# Shaping a minibinder against a VOC family protein

A tyrosine on a target strand, able both to pack with its ring and to hydrogen-bond with its hydroxyl, marks a site rich in aromatic side chains. The target is a VOC family protein from a Planctomycetota bacterium, and its partner is an 87-residue minibinder.

Target sequence: MNVQGLFYAFIYVSDLERSKKFYGETLGWKPGTIEKDVAGFSFGDAYLVIHADNRKEGKGQYGGGMWIAVKVDNVAGAHAELKANGVRVGEILKQPWGEHQFYFDDPDGYHWSFGQHVAPSN

Starting binder: GKYKSPSVLLQEDENGDIIRALAIVQSDYEALIVAFKKDSKGVSVFLQNLPDELADKVMEAYEKNKGKSLKELAEIAKQVVIDYLDQ

Predicted structure:
């Protein structure tokens, strides 16, 4: 079996305009076309779909149990920028294998981390 | 048929070429999604939350329209889903 990558990620959000601002402005991810109840955002080669929560059942169940790790080219810069933009960010963790990473949540509690591989220092 | 705000989302690469197109139709309980992705080997199709009868209709429409743009394919798929939900 050969995996060819992530096709897309799909999440429901409680407030579409707030989440569009978060992903499109606060994170700076490139938006797709404008639609009434849904928006898409590019991050690297991946694609995130956020949809207004129009479900009759399961409505209001956000976040839960999953973390999405994203590689960035400057984790210290991203940390400072998000913090300045009012995002509650974790401290940058410097892992012994060279990964520097921090955690944050979106407005509904969906879990993200940004990480950068930094070569181990001598 | 019960559905809301059928949509087509388009993702462009850095050159402005469409590399993903998603037809999304929200029913009462879940989003019905037909997704197309283009890479060097051609177009991939992924169907999510479609009942078998609808999935068959979508794939039939896709096979009939192979070679059209991702935008056209997503618009065609969106209409197939809408027509199914309106019956």
């Amino acid at each position: 079996m050969n995996v060819q990558g992530l096709f897309y990620a799909f999440i429901y959000v409680s407030d579409l305009e707030r989440s569009k601002k978060f992903y499109g402005e606060t994170l700076g991810w490139k938006p797709g076309t404008i639609e009434k109840d849904v928006a898409g955002f590019s991050f690297g080669d991946a694609y995130l779909v956020i949809h207004a929560d129009n479900r009759k059942e399961g409505k209001g169940q956000y976040g839960g149990g999953m973390w999405i790790a994203v590689k960035v080219d400057n984790v210290a810069g991203a940390h400072a920028e998000l913090k300045a933009n009012g995002v509650r960010v974790g401290e940058i963790l410097k892992q012994p294998w060279g990964e520097h990473q921090f955690y944050f949540d979106d407005p509904d509690g969906y879990h993200w981390s940004f990480g950068q591989h930094v070569a181990p220092s001598n | 048929g019960k559905y809301k705000s059928p949509s087509v989302l388009l993702q462009e690469d850095e050159n402005g070429d469409i590399i993903r197109a998603l037809a999304i139709v929200q029913s009462d309980y879940e989003a019905l999604i037909v997704a197309f992705k283009k890479d060097s080997k051609g177009v991939s199709v992924f169907l999510q939350n479609l009942p078998d009868e609808l999935a068959d209709k979508v794939m039939e429409a896709y096979e009939k329209n192979k070679g059209k743009s991702l935008k056209e394919l997503a618009e065609i798929a969106k209409q197939v889903v809408i027509d199914y939900l309106d019956q």

Structures and outcomes alike are computed, not measured, with each binding change reflecting how a structure predictor rates that variant's interface. Every round alters the incumbent, the best design so far. Changed residues belong to the binder, and the residues they contact belong to the target.

## Round 1

Binder A31, in strand 3, rests against target F10 and hydrogen-bonds to Y12 through its backbone. What does A31→H do?

Result: The change is predicted to impair binding. Histidine keeps F10 and bonds to target Y12 and H51, but binder Q26 leaves Y12 for N54. Displacing that neighbor may cost more than the new bonds repay.

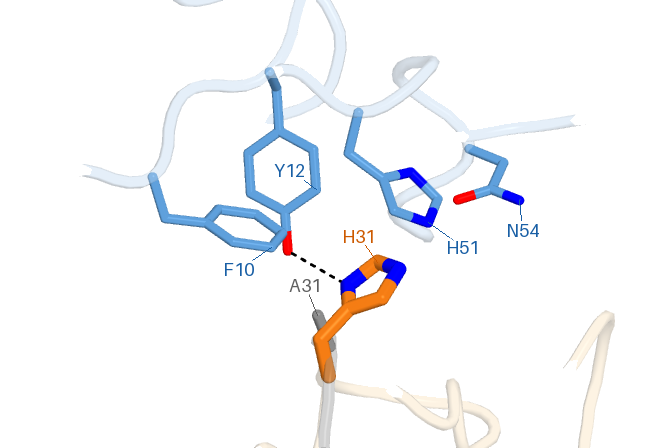
A31→H beside target F10, Y12, H51 and N54, with the old side chain gray, the new one orange and target residues blue. Throughout, dashed lines are the polar contacts of just the one model drawn; the text goes by what most predictions agree on, which may be fewer bonds.

## Round 2

Binder loop residue Y29 leans on target E57. How does Y29→E fare?

Result: The modelled interaction gets stronger, making this the incumbent. Glutamate only grazes target Y12, R55 and E57, and binder D28 loses its salt bridge to K56, so the contacts do not explain the gain.

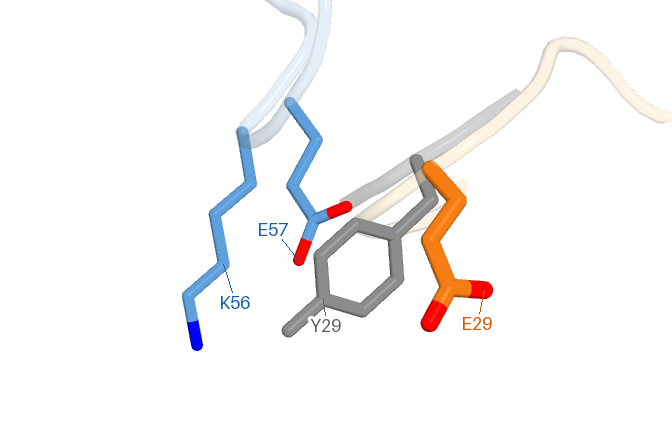
Y29→E with target K56 and E57.

## Round 3

Binder S7 in strand 1 touches target E35, while F46 in strand 4 meets F7 and Y8. What follows from S7→Q with F46→Y?

Result: Predicted binding weakens sharply. Glutamine adds contact with target V38 and bonds to the K36 and D37 backbone, while tyrosine keeps both aromatic partners. Binder S5 loses its N54 bond and L10 its T33 packing, suggesting a disturbed first strand, though neither change is isolated.

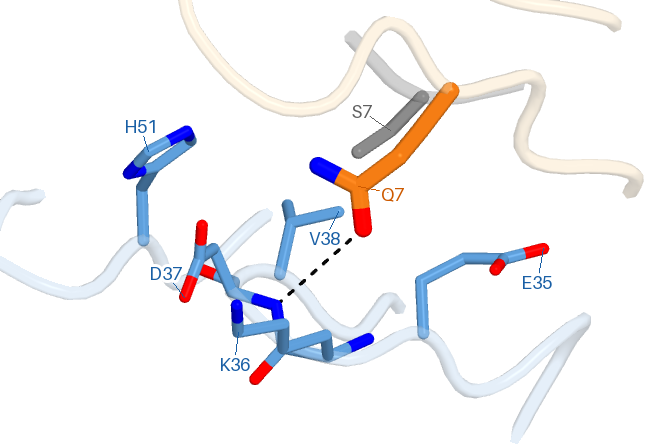
S7→Q with target E35, K36, D37 and V38.

## Round 4

In strand 1, binder L9 lies against target E35, V38, A39 and V49. What happens with L9→R?

Result: The modelled interaction gets much weaker. Arginine forms a salt bridge with E35 and bonds to T33, but leaves A39 and V49, while binder L10 loses its backbone pairing with T33. This largely nonpolar patch probably suits leucine better than a long, charged side chain.

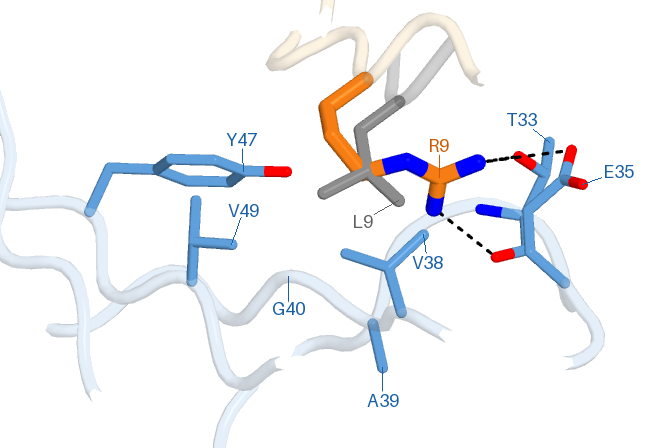
L9→R with target T33, E35, V38, A39 and V49.

## Round 5

Binder loop residue S5 bonds to target D37 and N54. I24 in strand 2 skims F10, V38, V49 and H51, and I33 in strand 3 contacts Y8 and F10. What do S5→K, I24→L and I33→V do together?

Result: They are predicted to impair binding greatly. Leucine settles against F10 and H51, but lysine drops serine's bonds and valine loses F10. Either loss could contribute.

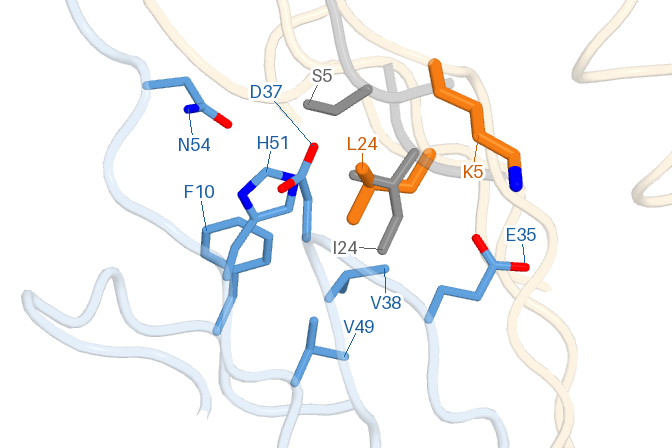
I24→L and S5→K with target F10, D37, H51 and N54.

## Round 6

Binder S5 holds target D37 and N54, I24 lies loosely near F10, and F46 meets F7 and Y8. What about S5→E, I24→K and F46→I?

Result: The modelled interaction is far weaker, and the binder cannot be placed reliably. Glutamate near acidic D37 and lysine near nonpolar side chains are plausible, unconfirmed causes.

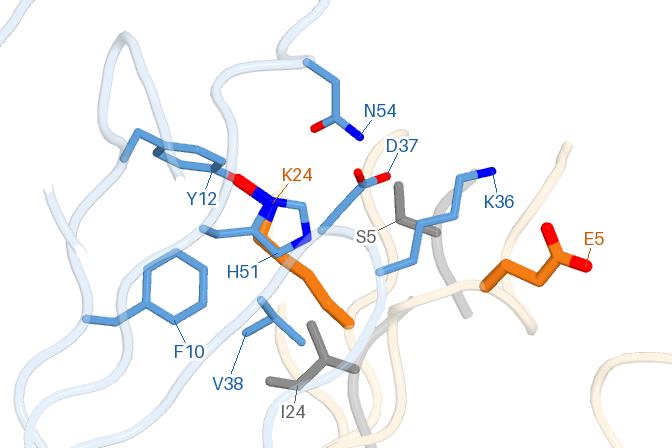
S5→E and I24→K with target F10, D37, V38 and N54.

## Round 7

In a binder loop, D28 pairs backbones with target K56, and E29 brushes Y12, R55 and E57. What comes of swapping them, D28→E and E29→D?

Result: Predicted binding is about the same, so the incumbent stays. The K56 pairing survives, as expected of a backbone bond. Aspartate adds bonds to the K56 and E57 backbone without evident net benefit.

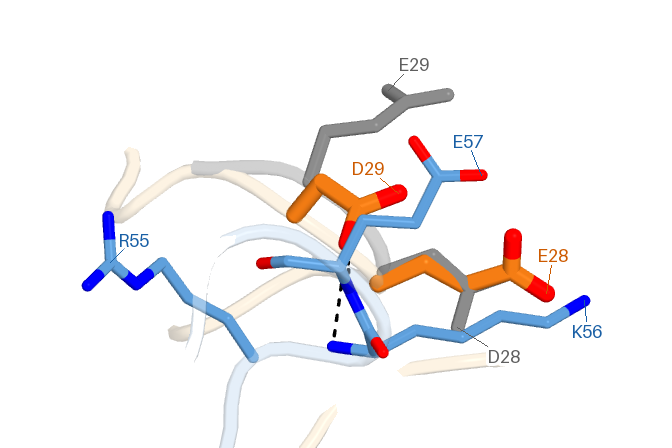
D28→E and E29→D with target R55, K56 and E57.

## Round 8

Binder Q11 (strand 1) bonds to target S42, R20 (strand 2) bonds to the F7 and D45 backbone, and both touch Y47. How do Q11→E and R20→Q fare?

Result: The modelled interaction holds roughly steady, and the pair is not kept. Glutamate retains Y47, and glutamine bonds to and rests against F7. The S42 and D45 bonds vanish, suggesting they are dispensable.

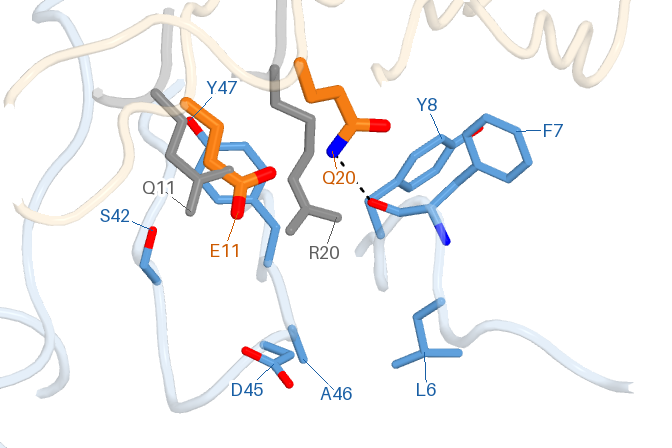
R20→Q and Q11→E with target F7, S42, D45 and Y47.

## Round 9

Binder Q11 contacts target S42 and Y47, while L22 in strand 2 sits against Y8 and Y47. What do Q11→I and L22→W bring?

Result: The pair is predicted to improve binding and is carried forward. Isoleucine gives up the S42 bond but keeps Y47, and tryptophan spans Y8, Y47 and V49. Fuller nonpolar coverage around target Y47 probably helps, though the credit cannot be divided.

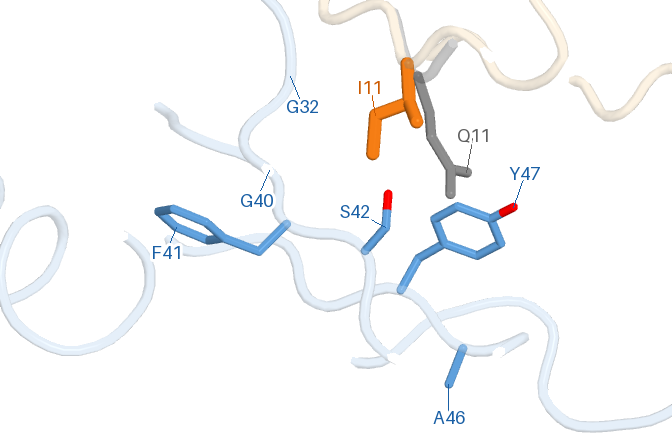
Q11→I with target G40, F41, S42 and Y47.

## Round 10

Binder E12 (strand 1) bonds through its backbone to target K30, I19 (strand 2) grazes Y47, and A35 (strand 3) fits against F7 and Y8. What follows from E12→L, I19→K and A35→Q?

Result: The modelled interaction gets weaker. The K30 bond persists and lysine bonds to Y47, but glutamine loses Y8 and binder K37 leaves F7. Position 35 may have little spare room.

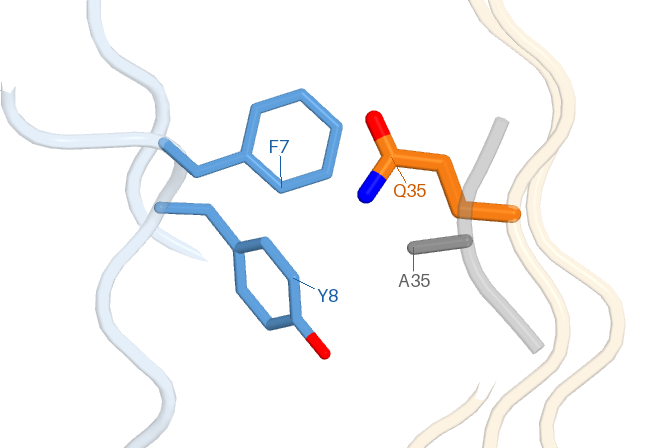
A35→Q with target F7 and Y8.

## Round 11

Binder V8 in strand 1 lightly contacts target T33 and E35, while A31 touches F10 and bonds to Y12. What happens with V8→I and A31→P?

Result: Binding is predicted to suffer. Isoleucine remains peripheral, while proline touches F10 and Y12 without the backbone bond. Proline lacks an amide hydrogen and restricts backbone shape, either of which could explain that loss.

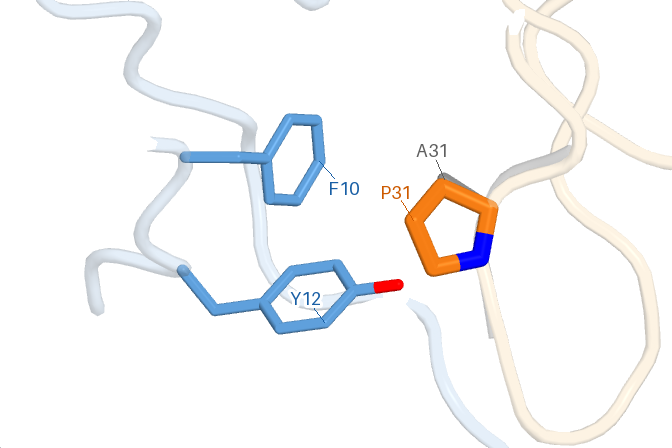
A31→P with target F10 and Y12.

## Round 12

Binder S5 bonds to target D37 and N54, and I33 bridges Y8 and F10. How do S5→Q and I33→V fare?

Result: The modelled interaction weakens. Glutamine loses both bonds and valine reaches only F10. Gains elsewhere, including a salt bridge from binder E30 to target R55, apparently fail to compensate. As in round 5, both positions change together, so their effects remain entangled.

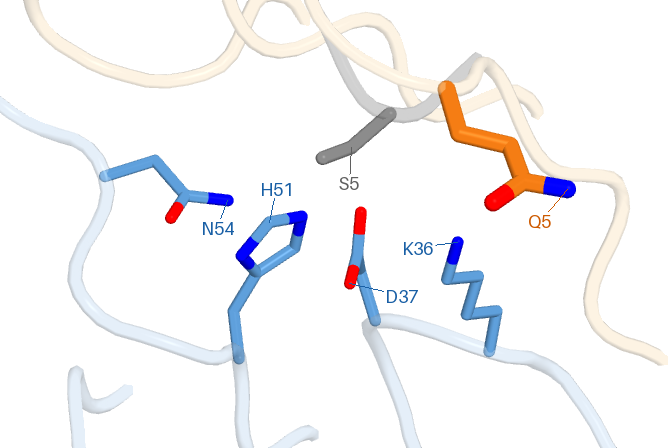
S5→Q with target K36, D37, H51 and N54.

## Round 13

Binder S7 and V8 sit loosely near target E35, and F36 in strand 3 scarcely reaches F7. What do S7→K, V8→K and F36→I do?

Result: They are predicted to impair binding severely, leaving no dependable placement. The faint original contacts do not explain this; disruption of the binder's own fold is one possibility.

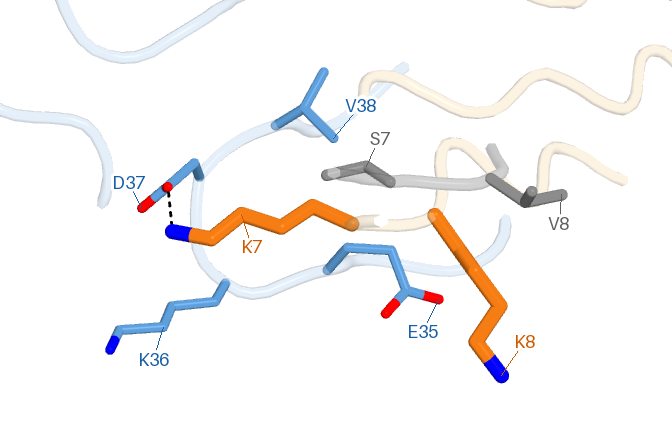
S7→K and V8→K with target E35, K36, D37 and V38.

## Round 14

In strand 2, binder R20 bonds to the target F7 backbone and touches Y47, while Q26 bonds to Y12 and touches N54. What about R20→H with Q26→N?

Result: The modelled interaction gets much weaker. Histidine trades the F7 bond for one to Y47, and asparagine bonds to Y12, H51 and N54 but stops packing against Y12. Binder K4 also loses its N54 bond and A35 its Y8 contact, so the shorter side chains may shift the overall fit.

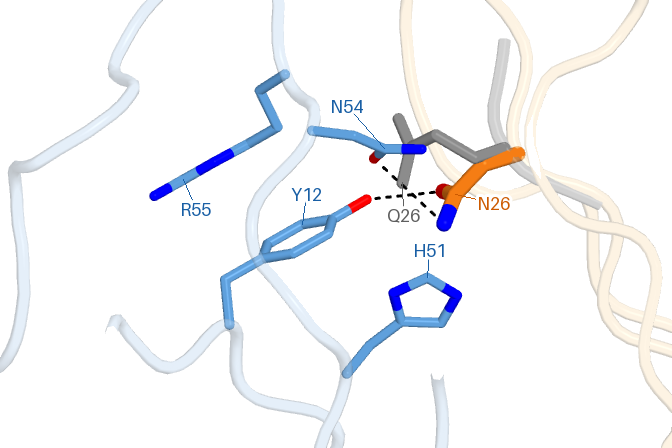
Q26→N with target Y12, H51, N54 and R55.

## Round 15

Binder F46 now rests against target F7. What does F46→L do alone?

Result: Predicted binding is essentially unchanged, and the incumbent stays. Leucine keeps the F7 contact, which seems not to require an aromatic ring.

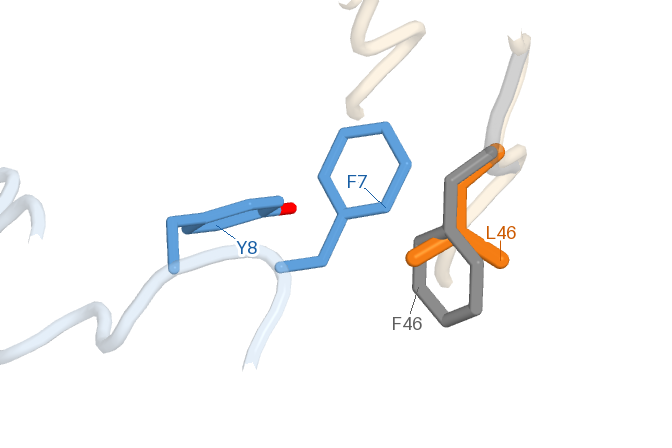
F46→L with target F7 and Y8.

## Round 16

Binder loop residue E30 just brushes target Y12. What is the effect of E30→D?

Result: The modelled interaction hardly moves, and the change is not kept. Aspartate retains the charge and the glancing contact, so length probably matters little here.

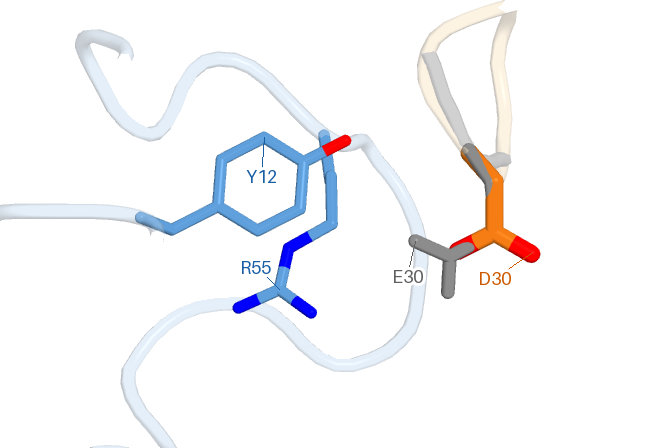
E30→D with target Y12 and R55.

## Round 17

Binder L10 in strand 1 pairs backbones with target T33 and packs against it, while Q26 and A31 both bond to Y12. What follows from L10→S, Q26→P and A31→Y?

Result: The trio is predicted to impair binding. Serine keeps the pairing without the packing, proline loses Y12, and tyrosine leaves F10 while reaching H51, A52, N54 and R55. Binder K4 and S5 also lose bonds, and these losses seem to outweigh tyrosine's reach.

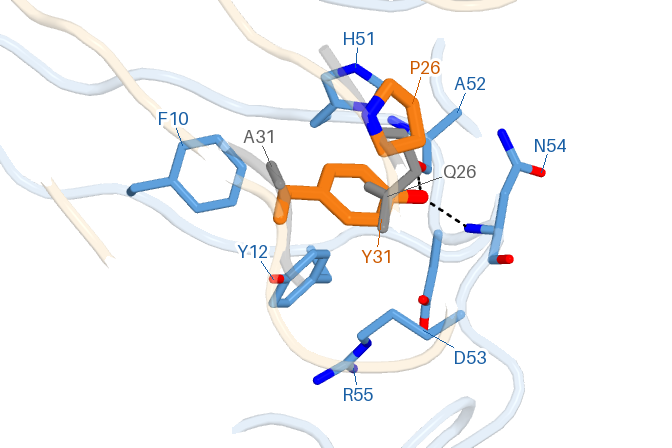
A31→Y and Q26→P with target F10, Y12, H51, N54 and R55.

## Round 18

Binder L10 pairs with target T33, and R20 contacts F7 and Y47. How do L10→Q and R20→P fare?

Result: Predicted binding falls steeply, and no trustworthy arrangement emerges. Proline may break the hydrogen bonding of strand 2, although a contribution from glutamine cannot be excluded.

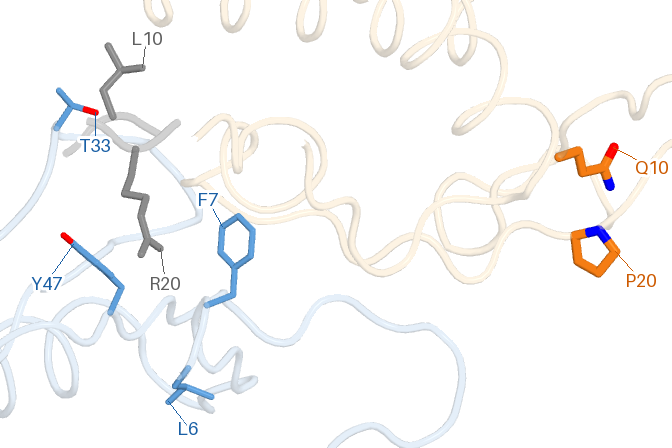
L10→Q and R20→P, laid onto the earlier design's pose, with target L6, F7, T33 and Y47.

## Round 19

Binder E29 grazes target Y12 and R55, F46 touches F7, and L47 in strand 4 has no consistent target partner. What do E29→N, F46→L and L47→S do?

Result: The modelled interaction gets stronger, and all three are kept. Asparagine bonds to the K56 and E57 backbone, leucine keeps F7, and serine finds no lasting contact. The cause is uncertain, since similar loop bonds bring no net gain in round 7 and F46→L alone is neutral.

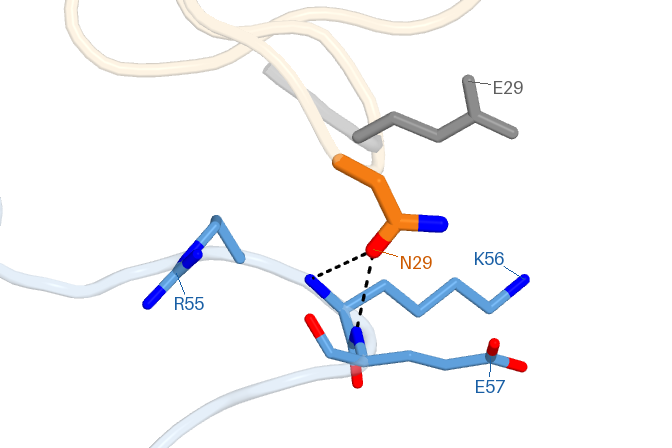
E29→N with target R55, K56 and E57.

## What this target wants

The best design is that of round 19, predicted to bind far better than the start. It carries Q11→I, L22→W, Y29→N, F46→L and L47→S.

Final binder: GKYKSPSVLLIEDENGDIIRAWAIVQSDNEALIVAFKKDSKGVSVLSQNLPDELADKVMEAYEKNKGKSLKELAEIAKQVVIDYLDQ

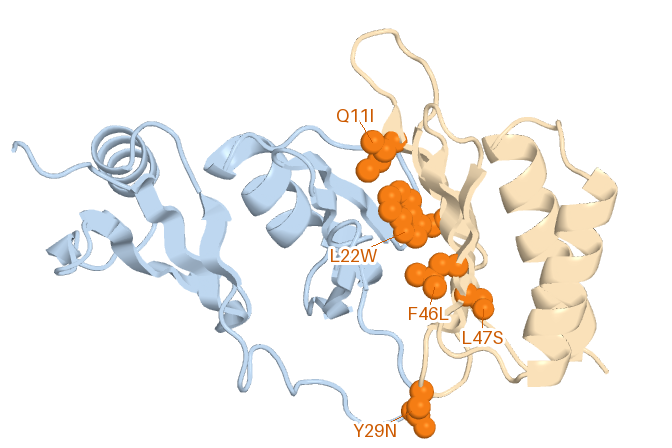
The final complex, with the target pale blue, the binder pale orange and side chains that differ from the start as orange spheres.

The predictions favor a largely nonpolar binder face: L9 against target V38, A39 and V49, and the I11 and W22 pair around target Y47. Binder A31, I33 and A35 cover target F7, Y8 and F10, with alanine preferred to every replacement tried at 31. Either leucine or phenylalanine serves at binder position 46.

Around that face, they favor neutral hydrogen-bonding side chains: binder S5 for target D37 and N54, Q26 for Y12, and possibly N29 for the K56 and E57 backbone. Backbone pairings tie binder L10 to target T33 and binder D28 to target K56.

They disfavor arginine at binder position 9 and, judging from combined changes, strand prolines and longer side chains at 5, 7 and 35. Extra hydrogen bonds tend not to improve predicted binding when they displace a neighbor's contacts.